The starting design is a 73-residue helical minibinder that meets its target, the endoribonuclease YbeY from an unclassified Spirochaetota bacterium, mainly through its second and third helices.

Target sequence: MQKIVDISYQKEEYKKIISIKEIEEWSKEIIAQARLENVFFSIFFCDDKTMTELNKNYRDIDKTTDVLSFSQIEGEEIIWTNKKFIGDIVISMPQAVRQSEEIGKPAQSEVKLLILHGFLHLLGYDHETDDGEMDTIQKEYLKMLGETIE

Starting binder sequence: MTELFKEEKEIIVKMAEEKKKENGGSLTLRQLDYPLGLLSIAMIASRQMGTEEEKIIINKMYAENLVEVAKVR

Co-folded model of the target and the binder:
Amino acid sequence: MQKIVDISYQKEEYKKIISIKEIEEWSKEIIAQARLENVFFSIFFCDDKTMTELNKNYRDIDKTTDVLSFSQIEGEEIIWTNKKFIGDIVISMPQAVRQSEEIGKPAQSEVKLLILHGFLHLLGYDHETDDGEMDTIQKEYLKMLGETIE
Amino acid sequence: MTELFKEEKEIIVKMAEEKKKENGGSLTLRQLDYPLGLLSIAMIASRQMGTEEEKIIINKMYAENLVEVAKVR
């Protein structure tokens, strides 16, 4: 059993947008591109109400967002099954769907982008405070992995 | 629902509250990430070792559990 990503869906219907297998394949590509070994992370797909509560309690922002990440890269390590847990990615599936509709792309493609975005946050890249470094790295990953999202 | 992980949540929340007190009444996001991660691992481990019914229950309560820990901030 390959344990590079743990996936949970708040609602079973979210599996129809992107399956566990598709996420596992994408996560393998992302981890390989980052040249990481012996790590794993988690992804939780939720609705807007849940994301709003998390965002309110985590960042003091009382509204939904598309992705949140809880990074374990720095500080005390969390090891489980001989792998380093690098953190959690939480994605609002309704927000991802709305964003995909606004740009005219499949919802699956938008979710893959949000997973990559959340993963880079786990590694310590911060879109809000860097000088565009995260955007540059994200575009490099998408290019190397054969995805055209923007 | 809240009974599952009750002990784990209580321990984690107490740990985070002690850190908050040491830190002058607030936690930075990095300080909050660690207790969130500990709870996530507890839920991940239980889901992987549980029955299909337990997996469904854990998935449904996943957010609720994270929110309880995040509230310590």
């Amino acid at each position: 059993m390959q344990k590079i990503v743990d996936i949970s869906y708040q609602k079973e219907e979210y599996k129809k947008i992107i399956s566990i297998k598709e996420i596992e394949e994408w996560s393998k590509e992302i981890i390989a591109q980052a040249r990481l070994e012996n790590v794993f992370f988690s992804i939780f797909f939720c609705d807007d109400k849940t994301m709003t509560e998390l965002n309110k309690n985590y960042r003091d922002i009382d509204k939904t967002t598309d992705v949140l990440s809880f990074s374990q890269i720095e500080g005390e390590e969390i090891i489980w099954t001989n792998k380093k847990f690098i953190g959690d990615i939480v994605i609002s599936m309704p927000q991802a769907v709305r964003q995909s509709e606004e740009i005219g792309k499949p919802a699956q493609s938008e979710v893959k982008l949000l997973i990559l975005h959340g993963f880079l946050h786990l590694l310590g890249y911060d879109h809000e405070t860097d000088d565009g470094e995260m955007d540059t790295i994200q575009k490099e990953y998408l290019k190397m992995l054969g995805e055209t999202i923007e | 629902m809240t009974e599952l992980f009750k002990e784990e949540k209580e321990i984690i929340v107490k740990m985070a509250e002690e850190k908050k007190k040491e830190n002058g009444g607030s936690l930075t996001l990095r300080q909050l990430d660690y207790p969130l991660g500990l709870l996530s691992i507890a839920m991940i481990a239980s889901r992987q070792m549980g029955t299909e019914e337990e997996k469904i229950i854990i998935n449904k309560m996943y957010a609720e559990n994270l929110v309880e820990v995040a509230k310590v901030r």

The binder's second helix runs from the target's Y58 and F70 across I78, F85 and W80 to D6, while the third lies against the target's F44 and the helix carrying L54 and N57. All structures and binding effects here are computed estimates that only experiments could confirm. Each trial edits the best design so far and is compared with it.

Trial 1 is R73Y. The binder's R73, in a loop at the chain's end, leans on the target's Y58 and hydrogen-bonds to its backbone. The variant's predicted affinity is far lower. No reliable pose emerges, perhaps because tyrosine lacks arginine's flexible reach and positive charge.

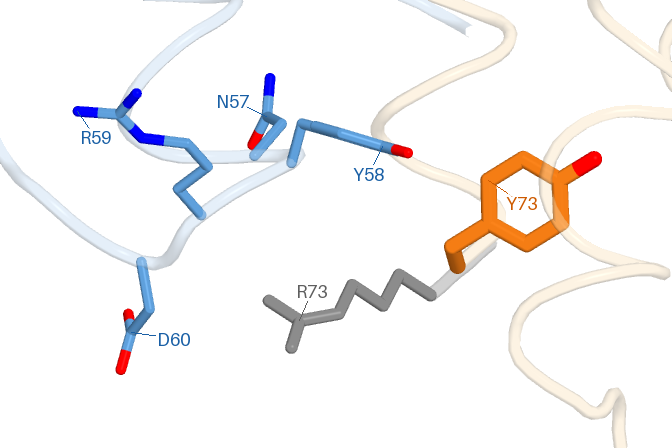
R73Y beside the target's N57, Y58, R59 and D60, with the old side chain gray, the new one orange and target residues blue. Here and below, any dashes link polar atoms that lie close in one sampled model; the text goes by what most predictions agree on, which may be fewer bonds.

Trial 2, Y34S, changes a second-helix tyrosine that rests against the target's E76 and I78. For this edit, modelled binding is much weaker. The binder's placement becomes uncertain, and serine is probably too small to cover the surface the ring did.

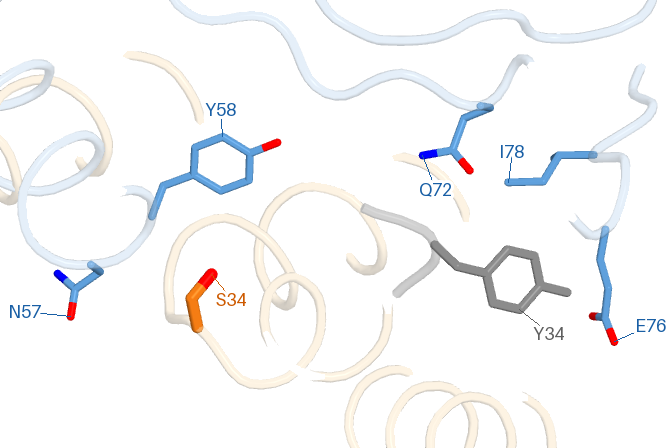
Y34S overlaid on the earlier pose, with the target's Q72, E76 and I78.

Trial 3 is D33Y. The binder's D33 nestles against the target's Y58 and F70 and hydrogen-bonds to Y58, the backbone of S71 and, through its own backbone, Q72. Engineered into the best design so far, the edit sharply loosens predicted binding. Tyrosine keeps the F70 and Q72 contacts but loses Y58 and S71, and new contacts from the third helix do not compensate. The site seems to need a compact polar group.

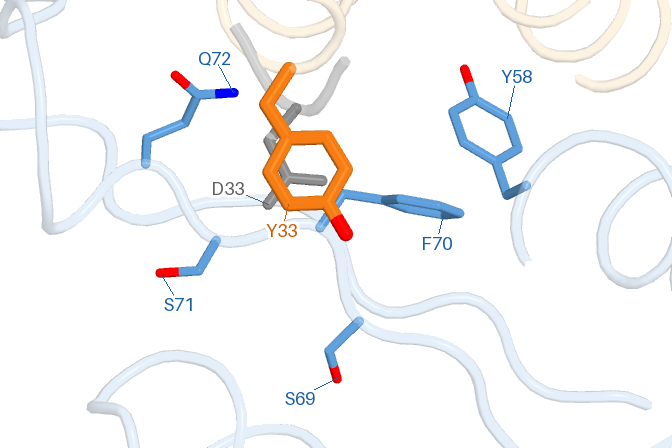
D33Y among the target's Y58, F70, S71 and Q72.

Trial 4 combines I41V, I44E and Y62M. The binder's I41 sits among the target's F40, I78, W80 and F85, its I44 touches D6 and W80, and its Y62 meets the target's F44. The computed effect on binding is a large reduction, with no dependable pose. Trimming hydrophobic contacts or setting an acid against the target's D6 could each be responsible.

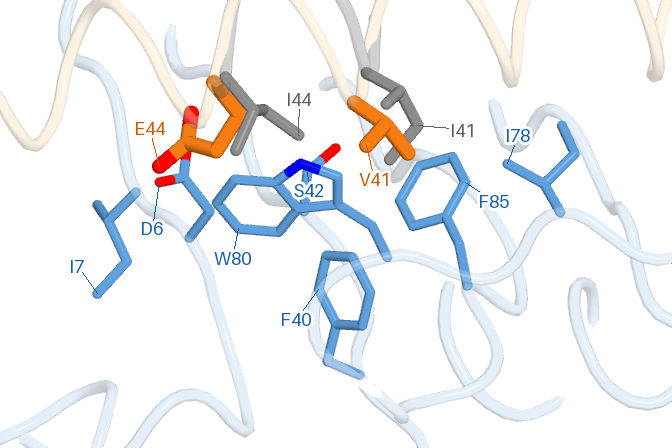
I41V and I44E overlaid on the earlier pose, with the target's D6, F40, I78, W80 and F85.

Trial 5 brings S46F, Q48E and K55A. Of these binder residues, only Q48 steadily touches the target, at W80. The binder bearing all three is predicted to stick better, and they are carried forward. F46 and A55 make no lasting contact, and E48 lands near the like-charged target D6, so the edited residues' contacts do not explain the gain. The third helix may settle differently: I56, A63 and L66 pick up the target's E12, Q10 and L54 respectively, while A63 leaves T50.

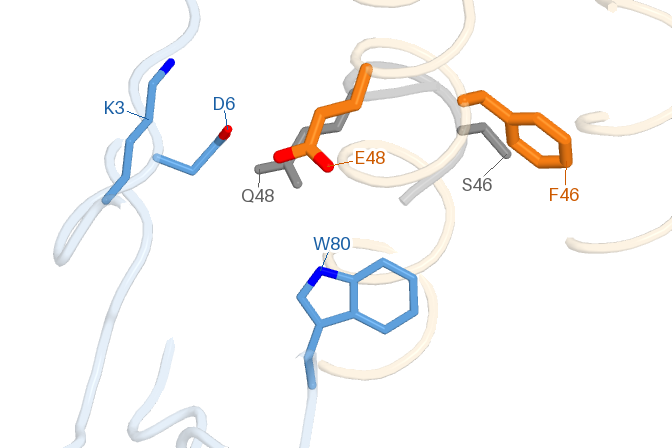
Q48E and S46F, with the target's K3, D6 and W80.

Trial 6 makes L29Q, L32G and R47E. Both binder leucines lie against the target's Y58, and R47 forms a salt bridge with the target's D6. This variant's expected affinity is far lower, and its pose is unresolved. Uncovering Y58, putting a flexible glycine in a helix and reversing a charge are all plausible causes.

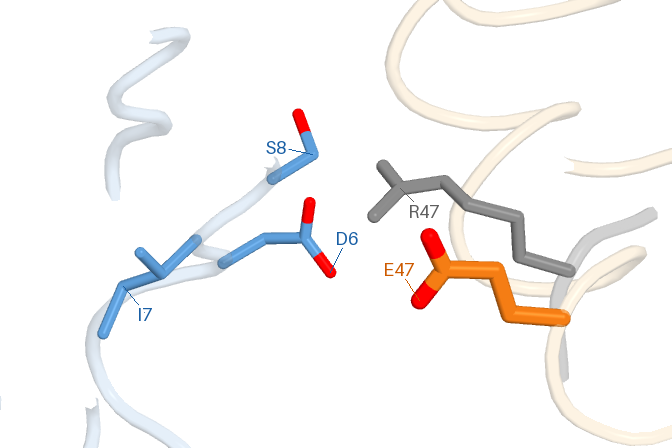
R47E overlaid on the earlier pose, with the target's D6, I7 and S8.

Trial 7, V67T, alters a third-helix valine that touches the target's E53 and L54. For this edit, predicted binding is much lower. No trustworthy pose is found. Threonine is nearly valine's shape, which suggests that the polar hydroxyl is the problem.

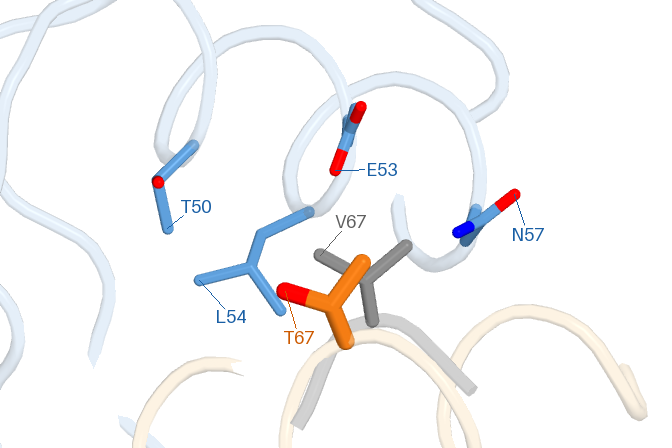
V67T beside the target's T50, E53, L54 and N57.

Trial 8 replaces the same valine, still against the target's E53 and L54, through V67P. The edit greatly loosens modelled binding and leaves no settled pose. Proline cannot donate a backbone hydrogen bond and likely distorts the helix.

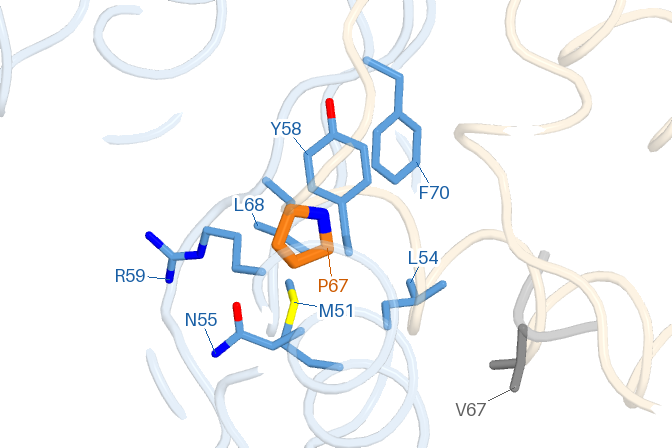
V67P overlaid on the earlier pose, with the target's L54, N55, Y58 and F70.

Trial 9 pairs L36R with G37S. The binder's L36 lies against the target's Y58 and F70, while G37 just grazes Q72, I78, F85 and D88. The predicted effect is a steep reduction in binding, with no clear placement. Arginine may suit the aromatic patch poorly, or serine may crowd a spot where glycine fits.

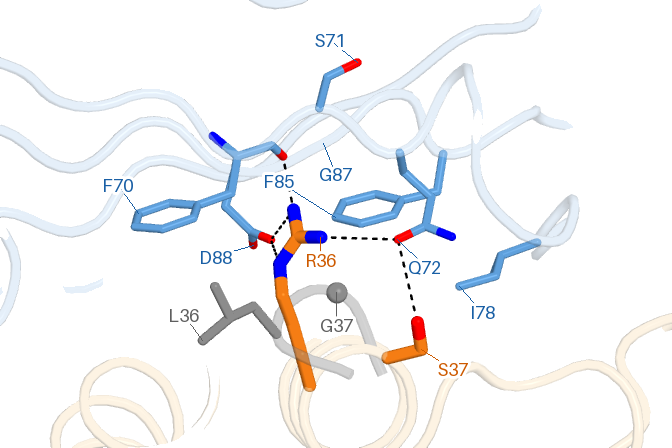
L36R and G37S near the target's F70, Q72, I78, F85 and D88.

Trial 10 is R47Q with K71R. The binder's R47 pairs with the target's D6, and its K71 touches the target's N57. The binder bearing both edits is expected to stick far worse. Glutamine cannot form the salt bridge, but without a credible pose or separate variants, neither edit can be singled out.

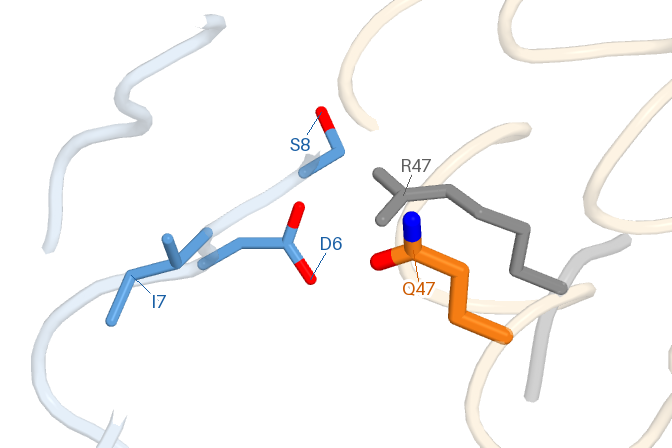
R47Q overlaid on the earlier pose, with the target's D6, I7 and S8.

Trial 11 is L36Y, at the leucine touching the target's Y58 and F70. The variant's computed affinity is far lower. Tyrosine keeps only F70, the binder's D33 loses its bond to the target's S71 backbone, and the third helix lets go of E12 and Q10. The ring may be bulky enough to displace its neighbours.

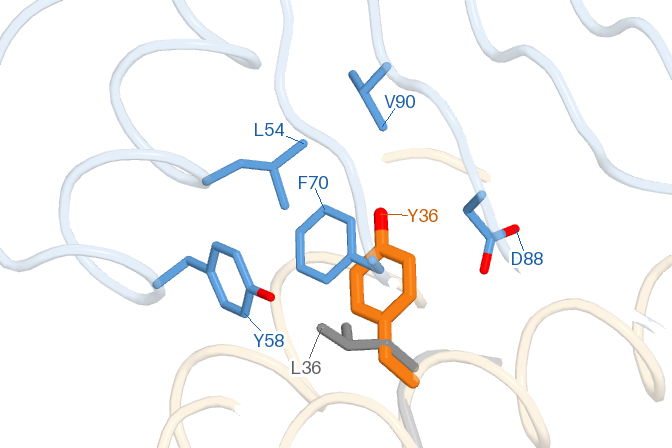
L36Y with the target's L54, Y58, F70, D88 and V90.

Trial 12 combines R30Q and D33N. The binder's R30 forms a salt bridge with the target's E74, and D33 hydrogen-bonds to Y58, S71 and Q72. For this pair, predicted binding is higher, and both edits stay. Q30 still touches E74 without the bridge, while N33 keeps aspartate's bonds and also fits against S71. A neutral amide may be easier to bury than an acid, though the trial does not separate the edits.

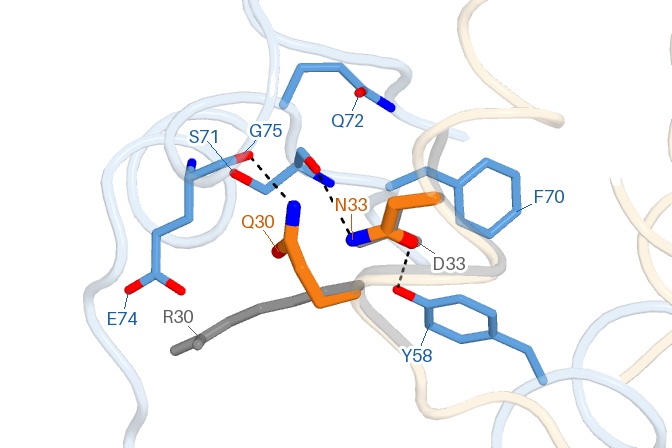
D33N and R30Q with the target's Y58, F70, S71, Q72 and E74.

Trial 13, G50A, changes a binder loop residue with no regular target contact. Built into the best design so far, it tightens predicted binding and is kept. Alanine makes no steady contact either, but the binder's E48 is no longer close to the target's D6. A stiffer loop may ease that repulsion.

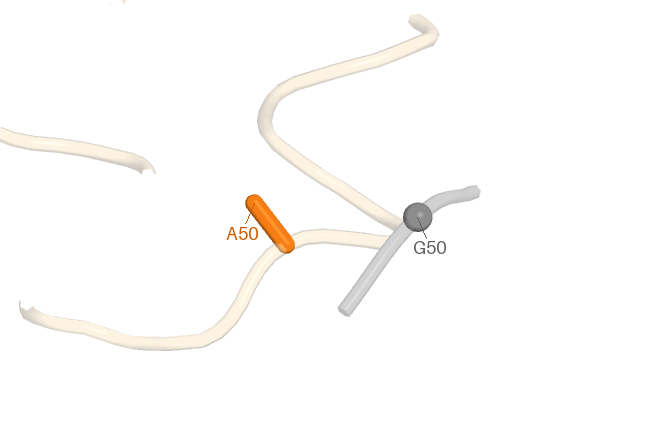
G50A, with no target residue close enough to be drawn.

Trial 14 makes Q30K, S40R and K60D. The binder's Q30 touches the target's E74, S40 meets F85 and hydrogen-bonds to D88, and K60 brushes Q10. The modelled effect on binding is a large reduction. R40 gains a salt bridge to the target's D88 and a bond to Q72 but leaves F85, and K30 loses E74. The binder's N33 also stops nestling against Y58, and its R73 loses bonds to the target's N57 backbone and D60. The new bridge seemingly cannot offset these disruptions.

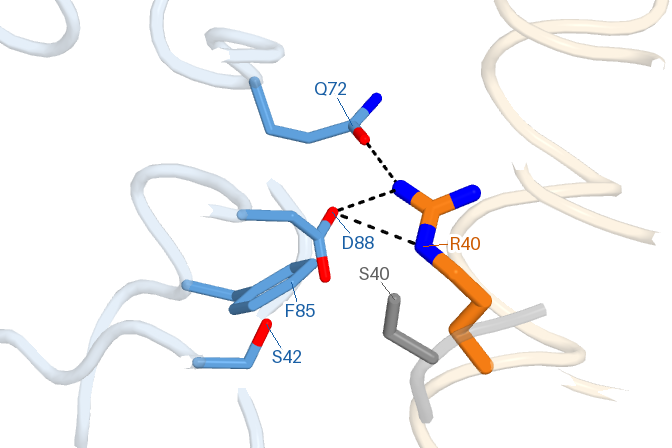
S40R with the target's S42, Q72, F85 and D88.

Trial 15 pairs I44F with R47L, at binder positions that both contact the target's D6, R47 through its salt bridge. The binder bearing them is predicted to stick about as well as the best design so far, and they are not kept. L47 loses contact, while the new phenylalanine spreads over the target's D6, I7, S8 and S42. That wider coverage may make up for the bridge.

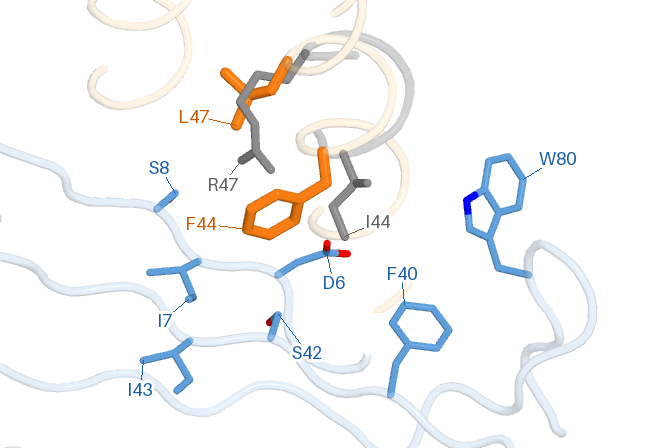
I44F and R47L with the target's D6, I7, S8 and S42.

Trial 16 tries L36Y on the updated binder, where the leucine still meets the target's Y58 and F70. The variant's predicted affinity is far lower. Tyrosine touches both rings this time, but the binder's N33 loses its close fit with Y58 and S71, and its K71 leaves the target's N57. Crowding again looks likely.

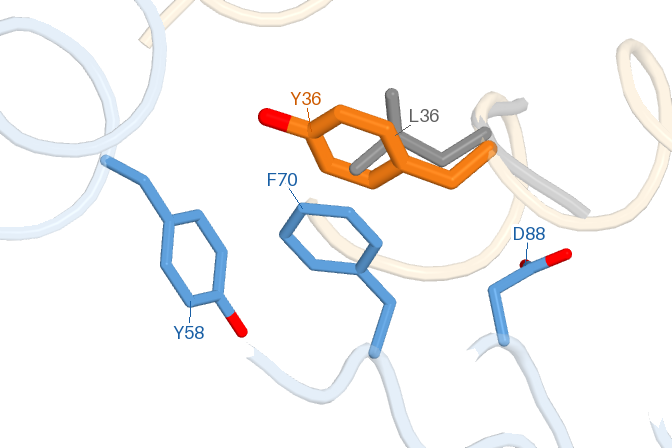
L36Y beside the target's Y58, F70 and D88.

Trial 17 combines L36I and I44V, at binder residues touching the target's Y58 and F70, and its D6, respectively. For this pair, computed binding holds roughly steady, and neither edit is adopted. I36 keeps only F70, and V44 touches D6 and W80. Modest aliphatic swaps appear tolerable, even though the binder's I41 loses I78 and its L66 loses the target's F44.

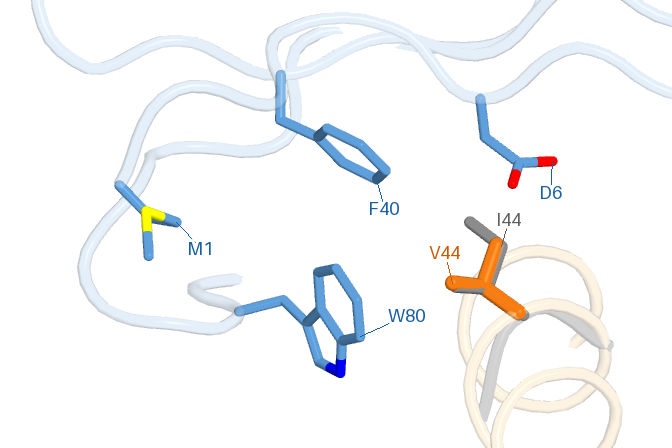
I44V with the target's D6, F40 and W80.

Trial 18 makes A63Q, V67W and K71F along the third helix. A63 touches the target's Q10 and F44, V67 its E53 and L54, and K71 its N57. Together the edits greatly loosen predicted binding. Q63 loses Q10, W67 trades E53 for T50, and F71 stays with N57. The binder's I56 and Y62 lose the target's E12 and F44, suggesting that the added bulk shifts the helix.

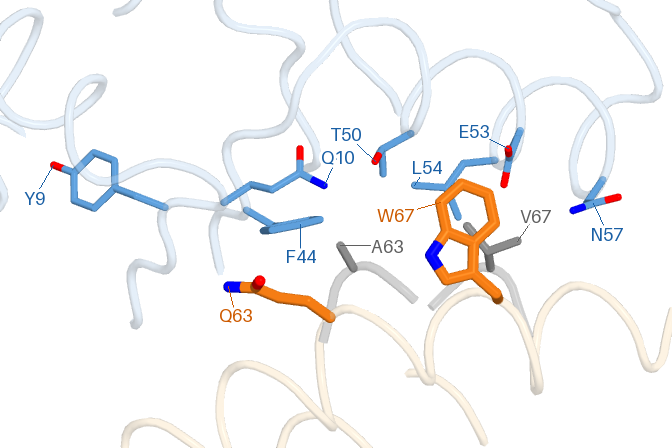
V67W and A63Q with the target's Q10, F44, T50, E53 and L54.

The best design overall comes from trial 13 and carries R30Q, D33N, S46F, Q48E, G50A and K55A. It is predicted to bind far better than the start, with a confidently modelled interface.

Final binder sequence: MTELFKEEKEIIVKMAEEKKKENGGSLTLQQLNYPLGLLSIAMIAFREMATEEEAIIINKMYAENLVEVAKVR

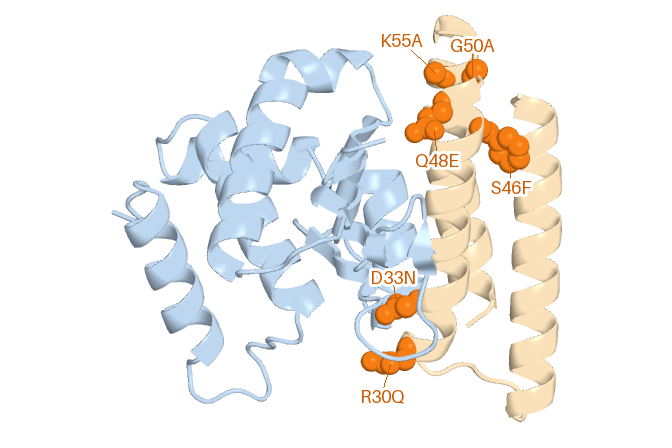
The final complex, with the target pale blue, the binder pale orange and side chains that differ from the start as orange spheres.

Against this target, the predictions favor a compact hydrogen-bonding residue at binder position 33, asparagine in the best design, where the target's Y58, F70, S71 and Q72 meet. Around it, the best design covers Y58 with L29, L32 and a medium aliphatic residue at 36. They also favor keeping the binder's tyrosine at 34 against I78, small nonpolar valine at 67 against L54, and arginine at 73 reaching toward the target's N57, Y58 and D60.

The binder's I41 in the target's aromatic cluster, S40 beside D88 and Y62 against F44 look worth keeping, though they changed only alongside other edits. Position 44 accepts hydrophobic side chains of different sizes, and the salt bridge from 47 appears dispensable when 44 is phenylalanine. Positions off the interface, such as the binder's loop residue 50, can also help. The predictions argue against tyrosine at 33, 36 or 73, serine at 34, threonine or proline at 67, and heavy added bulk along the third helix's contact face.